# Tuning a minibinder's interface with an EVE domain protein

The target is an EVE domain-containing protein from Actinomycetes, possibly a single domain of it: MPRVDLRTLGAWVLTCNPAVTDLAALLSAGGPVTSWCVADNYRSALMAAAQPALLWVSGPGRPWARGFWGLGTVQGPAAATPGSRTLTARLALHLLPEPLPAAELAVLPGLEGVEVLRQPFMSNPSWLDRDQYRVVRSRLGVDPPPGAPPIG

The starting design is a 78-residue minibinder: MKRELAIRLLVEAIKRMSPQRAEMFIAWVAERRAKGEPLPSLLLEFADSQGPDDPDLVSAMSWEDFQRAVEAYRREQQ

The two are predicted to dock like this:
């Protein structure tokens, strides 16, 4: 497995466990997700403004389908979280009205190595390489929410 | 001495996970190894984002030492 670096990075993947995060509240709030807890590691040290970001919902698949539920961008370097060893990712990430389910992704060629599909225990952040992001992005559509990078 | 250090480093890495995620990781390693994936490859994959301070040392551990690490982790849980 190649390590993340800025040449291979397509998008960050921020994982959401609906057992600990109220996804219904996030969906009903209507605004972009602006922050997310990430581990303090070599990956989070690479986070920078304008990088694409996706929200991945994990868990058993009910009531919330496993899959991508959000798309947006990183707004700057990850910041220290007061009182915590974790960092806070700065985001402009919009939730999708319909998720892109894990089951749909699992049958696509080119996504066999996607980390969140492979590892059920994945912590934040995960990632997609440029080719993986291109495939996932194409299944989400052509017009990203405000604040997301243009389709390149 | 390097065996015991590798075991301790893995235990500390597992402890940084929630108990639920730790047990998912443990089960994942056992399942994939049973399907023929090499233990060093699985441990390197784990170590890339979540890992121990010395991932090369940890990934070289034997299955026996991995099991010892899991037993130590479980013993140390409250």
């Amino acid at each position: 497995m190649p390590r993340v670096d800025l040449r291979t990075l397509g998008a960050w993947v921020l994982t959401c466990n609906p057992a600990v995060t109220d996804l219904a509240a996030l969906l009903s709030a209507g605004g972009p997700v602006t922050s997310w807890c990430v581990a303090d590691n070599y990956r989070s040290a690479l986070m920078a403004a304008a990088q694409p970001a996706l929200l991945w919902v994990s868990g058993p698949g009910r009531p919330w389908a496993r899959g991508f539920w959000g798309l947006g961008t990183v707004q700057g370097p990850a910041a220290a979280t007061p009182g915590s060893r974790t960092l806070t990712a700065r985001l402009a990430l919009h939730l999708l009205p319909e998720p892109l389910p894990a089951a749909e992704l699992a049958v696509l060629p080119g996504l066999e190595g996607v980390e969140v599909l492979r590892q059920p225990f994945m912590s934040n952040p995960s990632w997609l390489d440029r080719d993986q992001y291109r495939v996932v992005r194409s299944r989400l559509g052509v017009d990203p929410p405000p604040g997301a990078p243009p389709i390149g | 001495m390097k065996r015991e250090l590798a075991i301790r480093l893995l235990v500390e890495a597992i402890k940084r996970m929630s108990p639920q995620r730790a047990e998912m990781f443990i089960a994942w390693v056992a399942e994939r190894r049973a399907k023929g994936e090499p233990l060093p490859s699985l441990l390197l994959e784990f170590a890339d984002s979540q890992g121990p301070d010395d991932p090369d040392l940890v990934s070289a551990m034997s299955w026996e030492d991995f099991q010892r690490a899991v037993e130590a982790y479980r013993r140390e849980q409250q």

The site has a nonpolar part and a charged part. The binder's helix 2 lays M24, F25 and W28 against a target loop carrying P120 and F121. Nearby, the binder's E37 and E45 form salt bridges with target R118, while its D48 pairs with target R3 and R43.

All structures and binding effects here are computed estimates that await experimental confirmation. Each trial makes replacements in the parent sequence, meaning the best design so far. Residues belong to the binder unless marked as the target's.

## Helix 2 and the target loop

In trial 1, R32E with E37D probably impairs binding, as predicted relative to the parent sequence. R32 sits near the like charge of target R118, so an acid there looks attractive, yet the variant has no reliable bound pose. One possibility is that the shorter D37 cannot reach that arginine as E37 does. Both replacements are dropped.

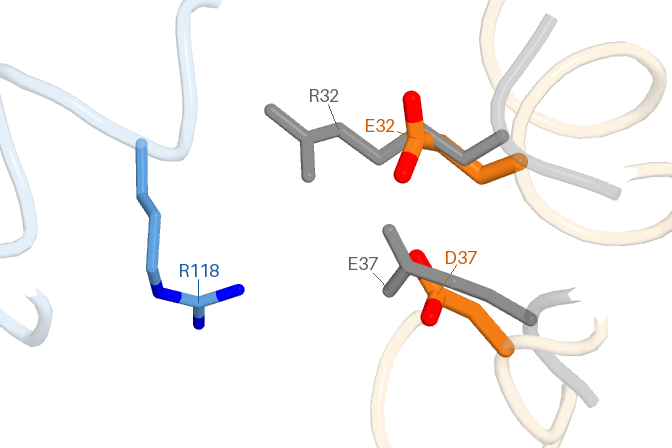
R32E and E37D near target R118, with old side chains in gray, new ones in orange and target residues in blue. Dashes in these pictures mark polar contacts in a single prediction; the discussion ignores those that don't recur across predictions.

Trial 2 puts K2R, M17L and R21Q on the binder, and predicted binding goes up. Position 17 loses its contact with target F121. R21 hydrogen-bonds to the backbone of target F121 and touches target S123, whereas Q21 rests against target M122, whose backbone gains a hydrogen bond from Q50. Position 2 makes no lasting contact either way. The rearrangement may suit the loop better, though no single replacement can be credited. All three enter the parent sequence.

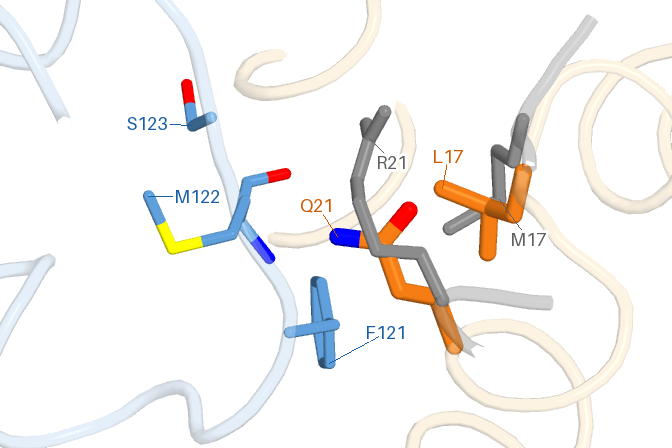
R21Q and M17L beside target F121, M122 and S123.

With F25L, R32M and F46Y in trial 3, the binder is predicted to hold the target far less firmly, so the parent sequence stays. F25 and F46 both lie against target F121. Removing one ring and adding a hydroxyl to the other may spoil this aromatic cluster, but the variant's placement is too uncertain to separate that from the loss of charge at position 32.

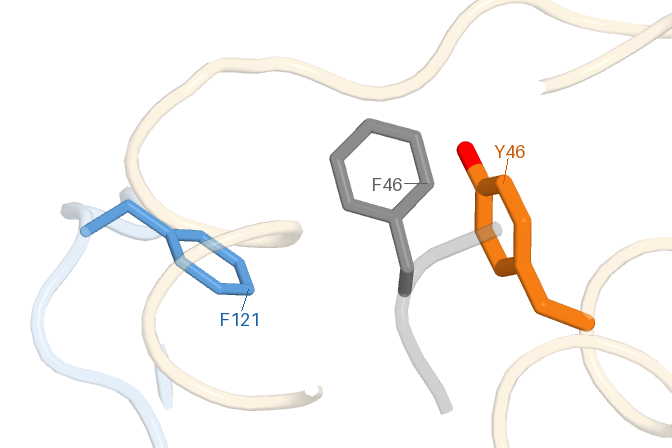
F46Y beside target F121, overlaid on the parent's pose.

## The polar face of helix 3 and its neighbors

Trial 4, D48E with S49D, is predicted to be strongly affinity-reducing and is set aside. In the parent sequence, D48 bridges target R3 and R43 and hydrogen-bonds to target Y42, while S49 hydrogen-bonds to target Q119. No dependable pose emerges for the variant. A longer acid may fit this network poorly, and an extra one may be repelled by nearby target E115.

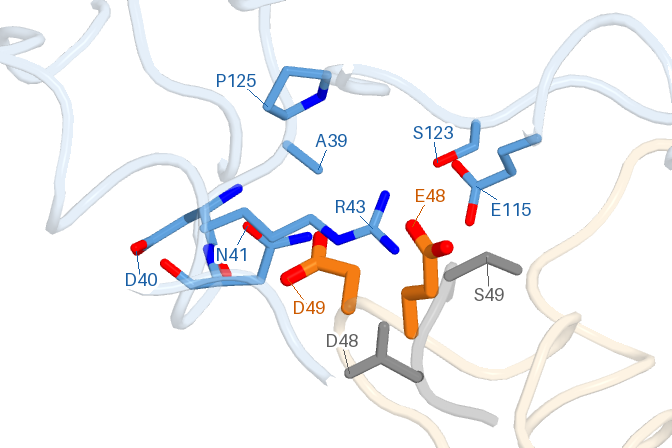
S49D and D48E overlaid on the parent's pose, near target N41, R43, E115 and S123.

For the Q21Y, D48Y and S49T variant of trial 5, we would expect much weaker binding. Tyrosine cannot reproduce the salt bridges of D48, and the other replacements add bulk where Q21 meets target M122 and S49 meets target Q119. Any of these could explain why no clear binding mode is found. The parent sequence stands.

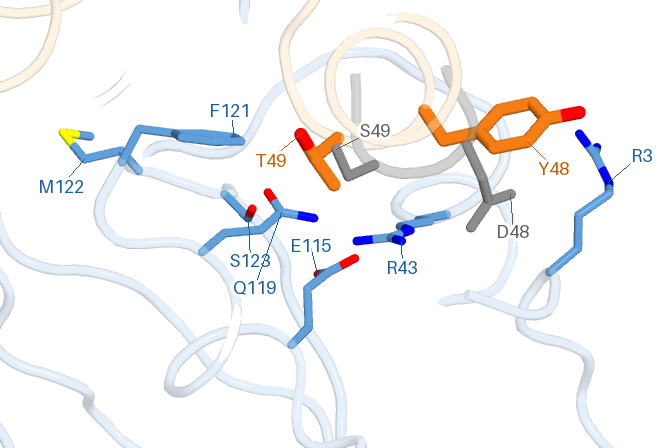
D48Y and S49T with target R3, R43, E115 and Q119.

Consider trial 6, W28D with P52Y and P55Q, which greatly worsens modelled binding and is discarded. W28 spans target Q119, P120 and F121 and hydrogen-bonds to the backbone of target R118. Aspartate offers neither the broad ring nor its hydrogen-bond donor. P52 has no stable contact and P55 only grazes target R3, so the tryptophan is the likeliest loss, although the variant's contacts are unresolved.

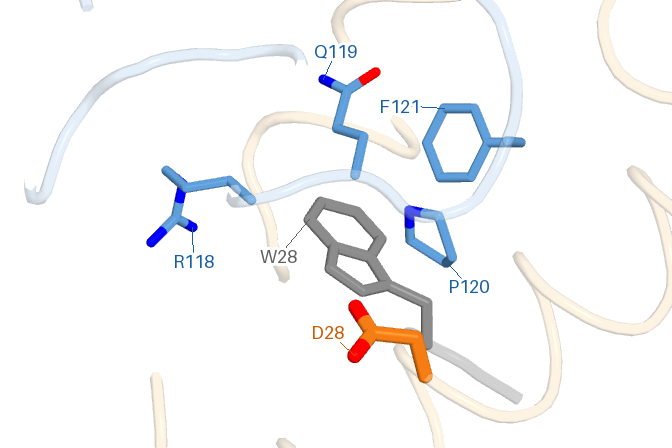
W28D overlaid on the parent's pose, against target R118, Q119, P120 and F121.

In trial 7, E45L, D48P and Q50E probably impair binding severely, according to the prediction, and none is kept. They remove acids that pair with target R118, R3 and R43, along with the amide that bonds to the backbone of target M122. Proline may also distort helix 3. The variant cannot be placed with confidence.

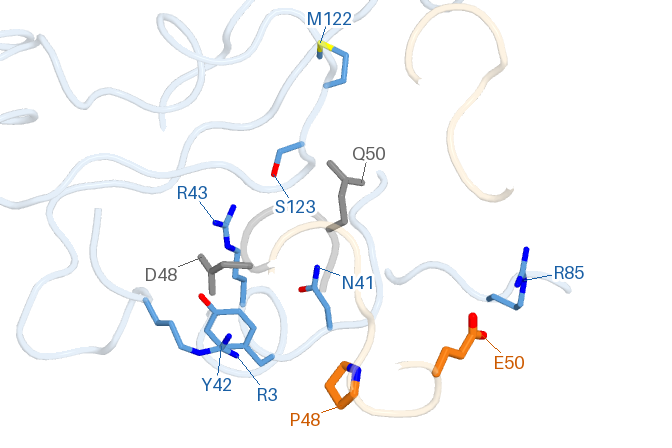
D48P and Q50E overlaid on the parent's pose, near target R3, Y42, R43 and M122.

Trial 8 puts Q50A and P52M on the binder, and computed binding rises. A50 gives up the hydrogen bond to target M122 and only brushes target N41, but the backbone of M52 now hydrogen-bonds to target R3. S49 also gains contact with target E115, while W28 loses contact with target Q119. Removing proline may free the loop to approach the target. The pair joins the parent sequence.

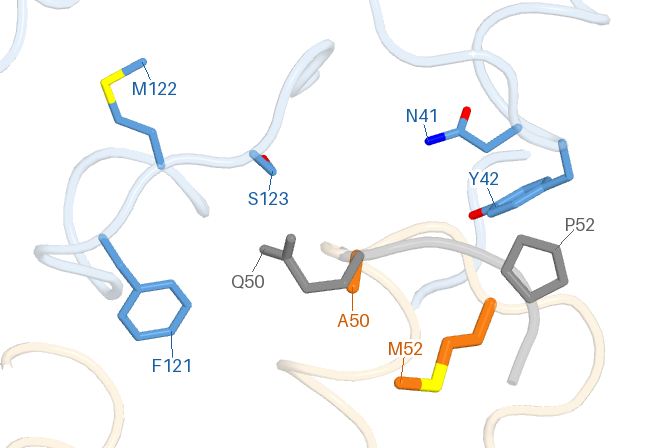
Q50A and P52M with target N41, Y42, F121, M122 and S123.

## Around the target's arginines and N-terminus

With R32L and L44I in trial 9, the modelled binder holds the target much less firmly and is not retained. R32L removes a positive charge near target R118, and L44I alters a side chain lying against target M1. These contacts do not readily explain why the variant lacks a convincing pose.

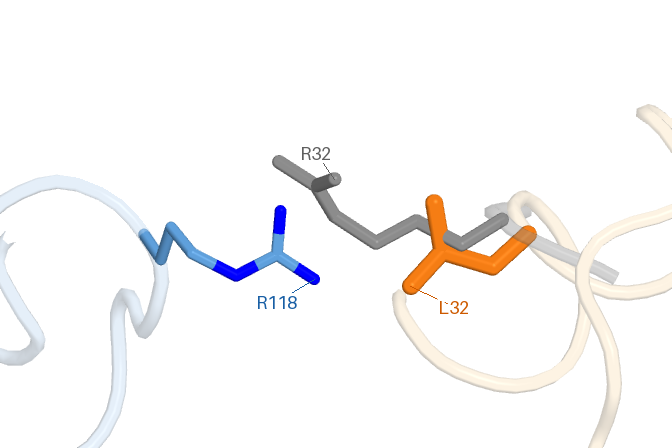
R32L near target R118, overlaid on the parent's pose.

The prediction for trial 10, combining Q21Y, F25M and F46Y, is sharply affinity-reducing. Q21 only skims target F121 and M122, while both phenylalanines press on target F121. The new contacts are uncertain but, as in trial 3, the result suggests that this target ring prefers plain aromatic partners. The parent sequence is unchanged.

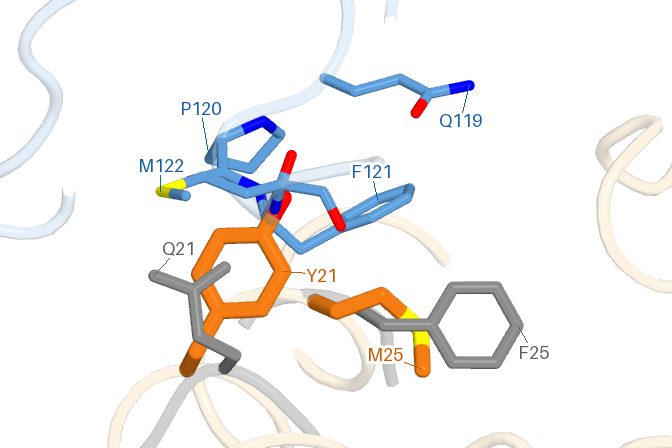
Q21Y and F25M overlaid on the parent's pose, beside target Q119, P120, F121 and M122.

For trial 11, with E37K, L44A and D48N, we would expect binding far weaker than the parent sequence's. K37 reverses a charge facing target R118, and A44 trims the side chain that meets target M1. N48 keeps roughly the shape of aspartate without the charge that suits target R3 and R43. Lost attraction plausibly contributes to the poorly defined complex, and the variant is dropped.

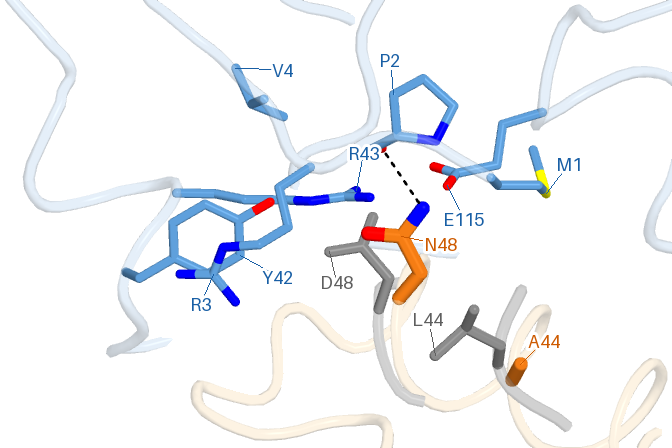
D48N and L44A with target M1, R3, Y42 and R43.

Consider Q21F, E45Q and D48I in trial 12, which are predicted to worsen binding greatly and are also dropped. Besides adding a ring near target F121, they neutralize the helix 3 acids that pair with target arginines. Glutamine can still hydrogen-bond but cannot form a salt bridge, which may be part of why no trustworthy pose results.

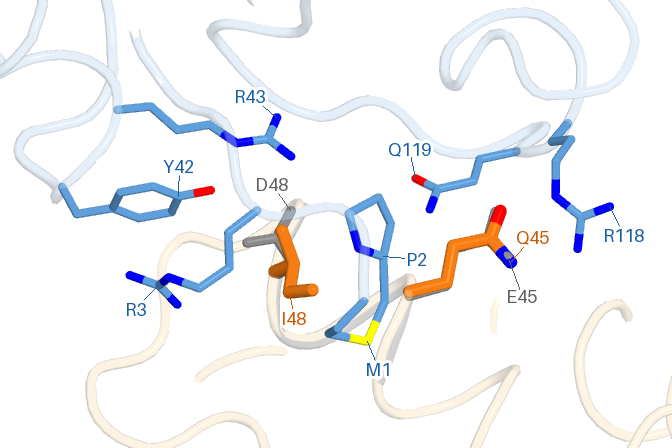
D48I and E45Q overlaid on the parent's pose, near target R3, R43, R118 and Q119.

In trial 13, E45T with M52A is expected to impair binding badly, leaving the parent sequence in place. Threonine is uncharged and probably too short to replace E45 against target R118 and Q119. Alanine could in principle keep the backbone bond from position 52 to target R3, which points toward E45T, but there is no settled pose to confirm this.

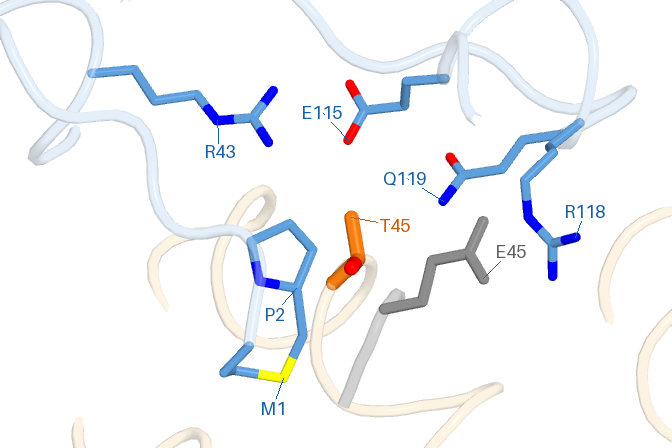
E45T overlaid on the parent's pose, near target M1, E115, R118 and Q119.

## The target stretch from R118 to S123

Trial 14 puts S18N, A50Q and D56E on the binder, and predicted binding goes up. The restored Q50 again hydrogen-bonds to the backbone of target M122, N18 lightly touches target N17, and position 56 still makes no persistent contact. W28 regains target Q119, and S49 adds a backbone hydrogen bond to target R43. All three replacements are carried forward. This suggests that trial 8 owes its gain to P52M, although neither trial isolates a replacement.

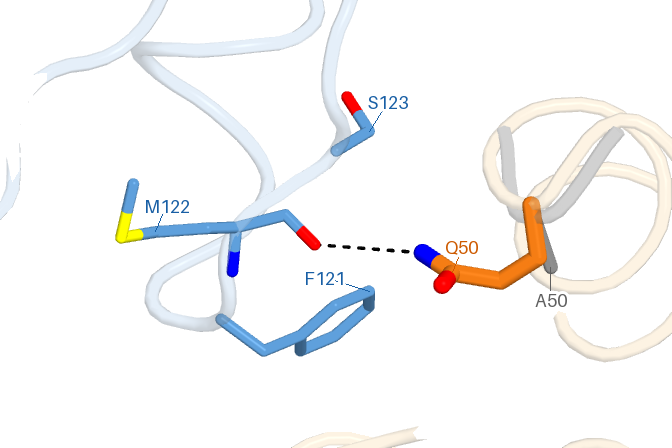
A50Q beside target F121, M122 and S123.

With E45D and M52L in trial 15, the binder is computed to hold the target far less firmly, and the pair is rejected. L52 keeps the backbone bond to target R3. D45 keeps the salt bridge to target R118 but loses both the packing against it and the hydrogen bond to target Q119. W28 loses its bond to the target backbone, Q21 leaves target M122, and M24 moves from target P120 to F121. Despite new S49 contacts with target M122 and S123, charge without glutamate's reach seems insufficient.

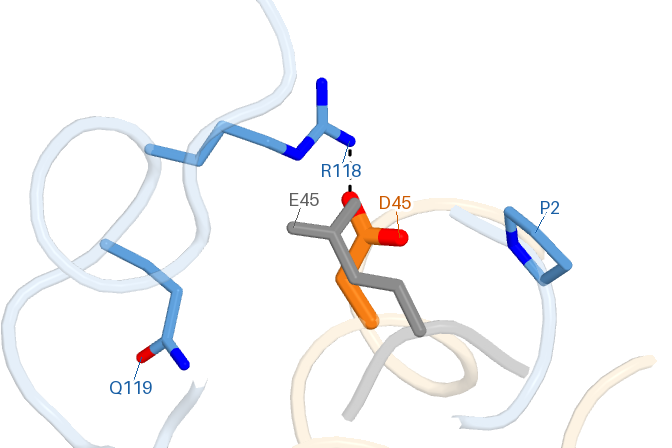
E45D with target P2, R118 and Q119.

Trial 16, F25E with E37D, is modelled as strongly affinity-reducing and is not adopted. The binder shifts: E25 lies against target P120 and F121, and I14 and L17 also meet target F121. D37 no longer holds target R118, and W28 loses its bond to that residue's backbone. Placing a carboxylate against nonpolar rings is probably costly, as is losing the salt bridge.

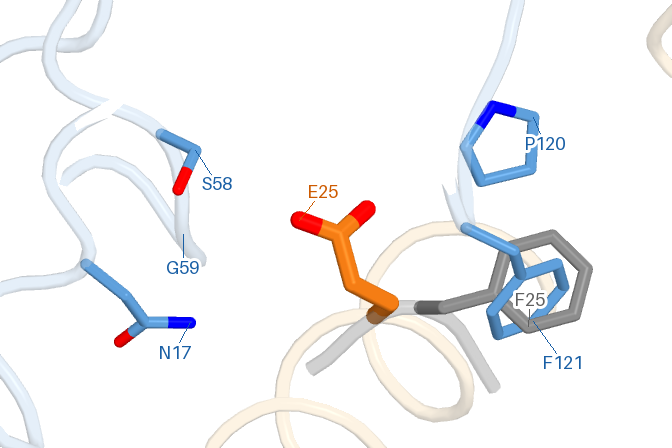
F25E near target N17, P120 and F121, with the parent binder overlaid on the new pose.

For the M24Q, R32D and Q50L variant of trial 17, we would expect much weaker binding, so the parent sequence is kept. Q24 brings a polar group to the position facing target P120, D32 reverses the charge near target R118, and the L50 side chain cannot hydrogen-bond to target M122. Without a credible pose, their contributions remain unclear.

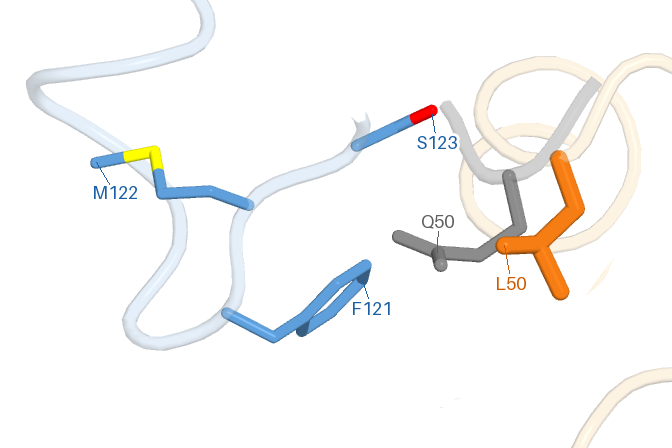
Q50L beside target F121, M122 and S123.

## The whole interface

The best design comes from trial 14 and is predicted to bind far better than the start, with a confidently modelled interface. It carries K2R, M17L, S18N, R21Q, P52M and D56E: MRRELAIRLLVEAIKRLNPQQAEMFIAWVAERRAKGEPLPSLLLEFADSQGMDDPELVSAMSWEDFQRAVEAYRREQQ

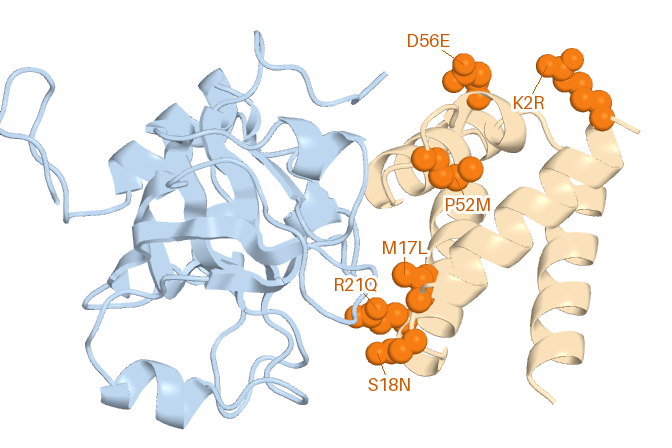
The final complex, with the target in pale blue, the binder in pale orange and side chains that differ from the start as orange spheres.

Because every trial combines replacements, preferences at single positions are inferences. The predictions favor a nonpolar cradle for target P120 and F121, built from M24, phenylalanines at 25 and 46, and W28 with its hydrogen bond to the target backbone. They also favor acids of the appropriate length: glutamates at 37 and 45 for target R118, and aspartate at 48 for target R3, Y42 and R43. Around these, they favor a small polar S49, glutamines at 21 and 50 beside target M122, and methionine over proline at 52, where the backbone meets target R3.

The predictions disfavor neutralizing or resizing those acids, and shrinking the aromatic residues or making them more polar. They also argue for keeping R32, since every variant that replaces it fares worse despite its closeness to target R118.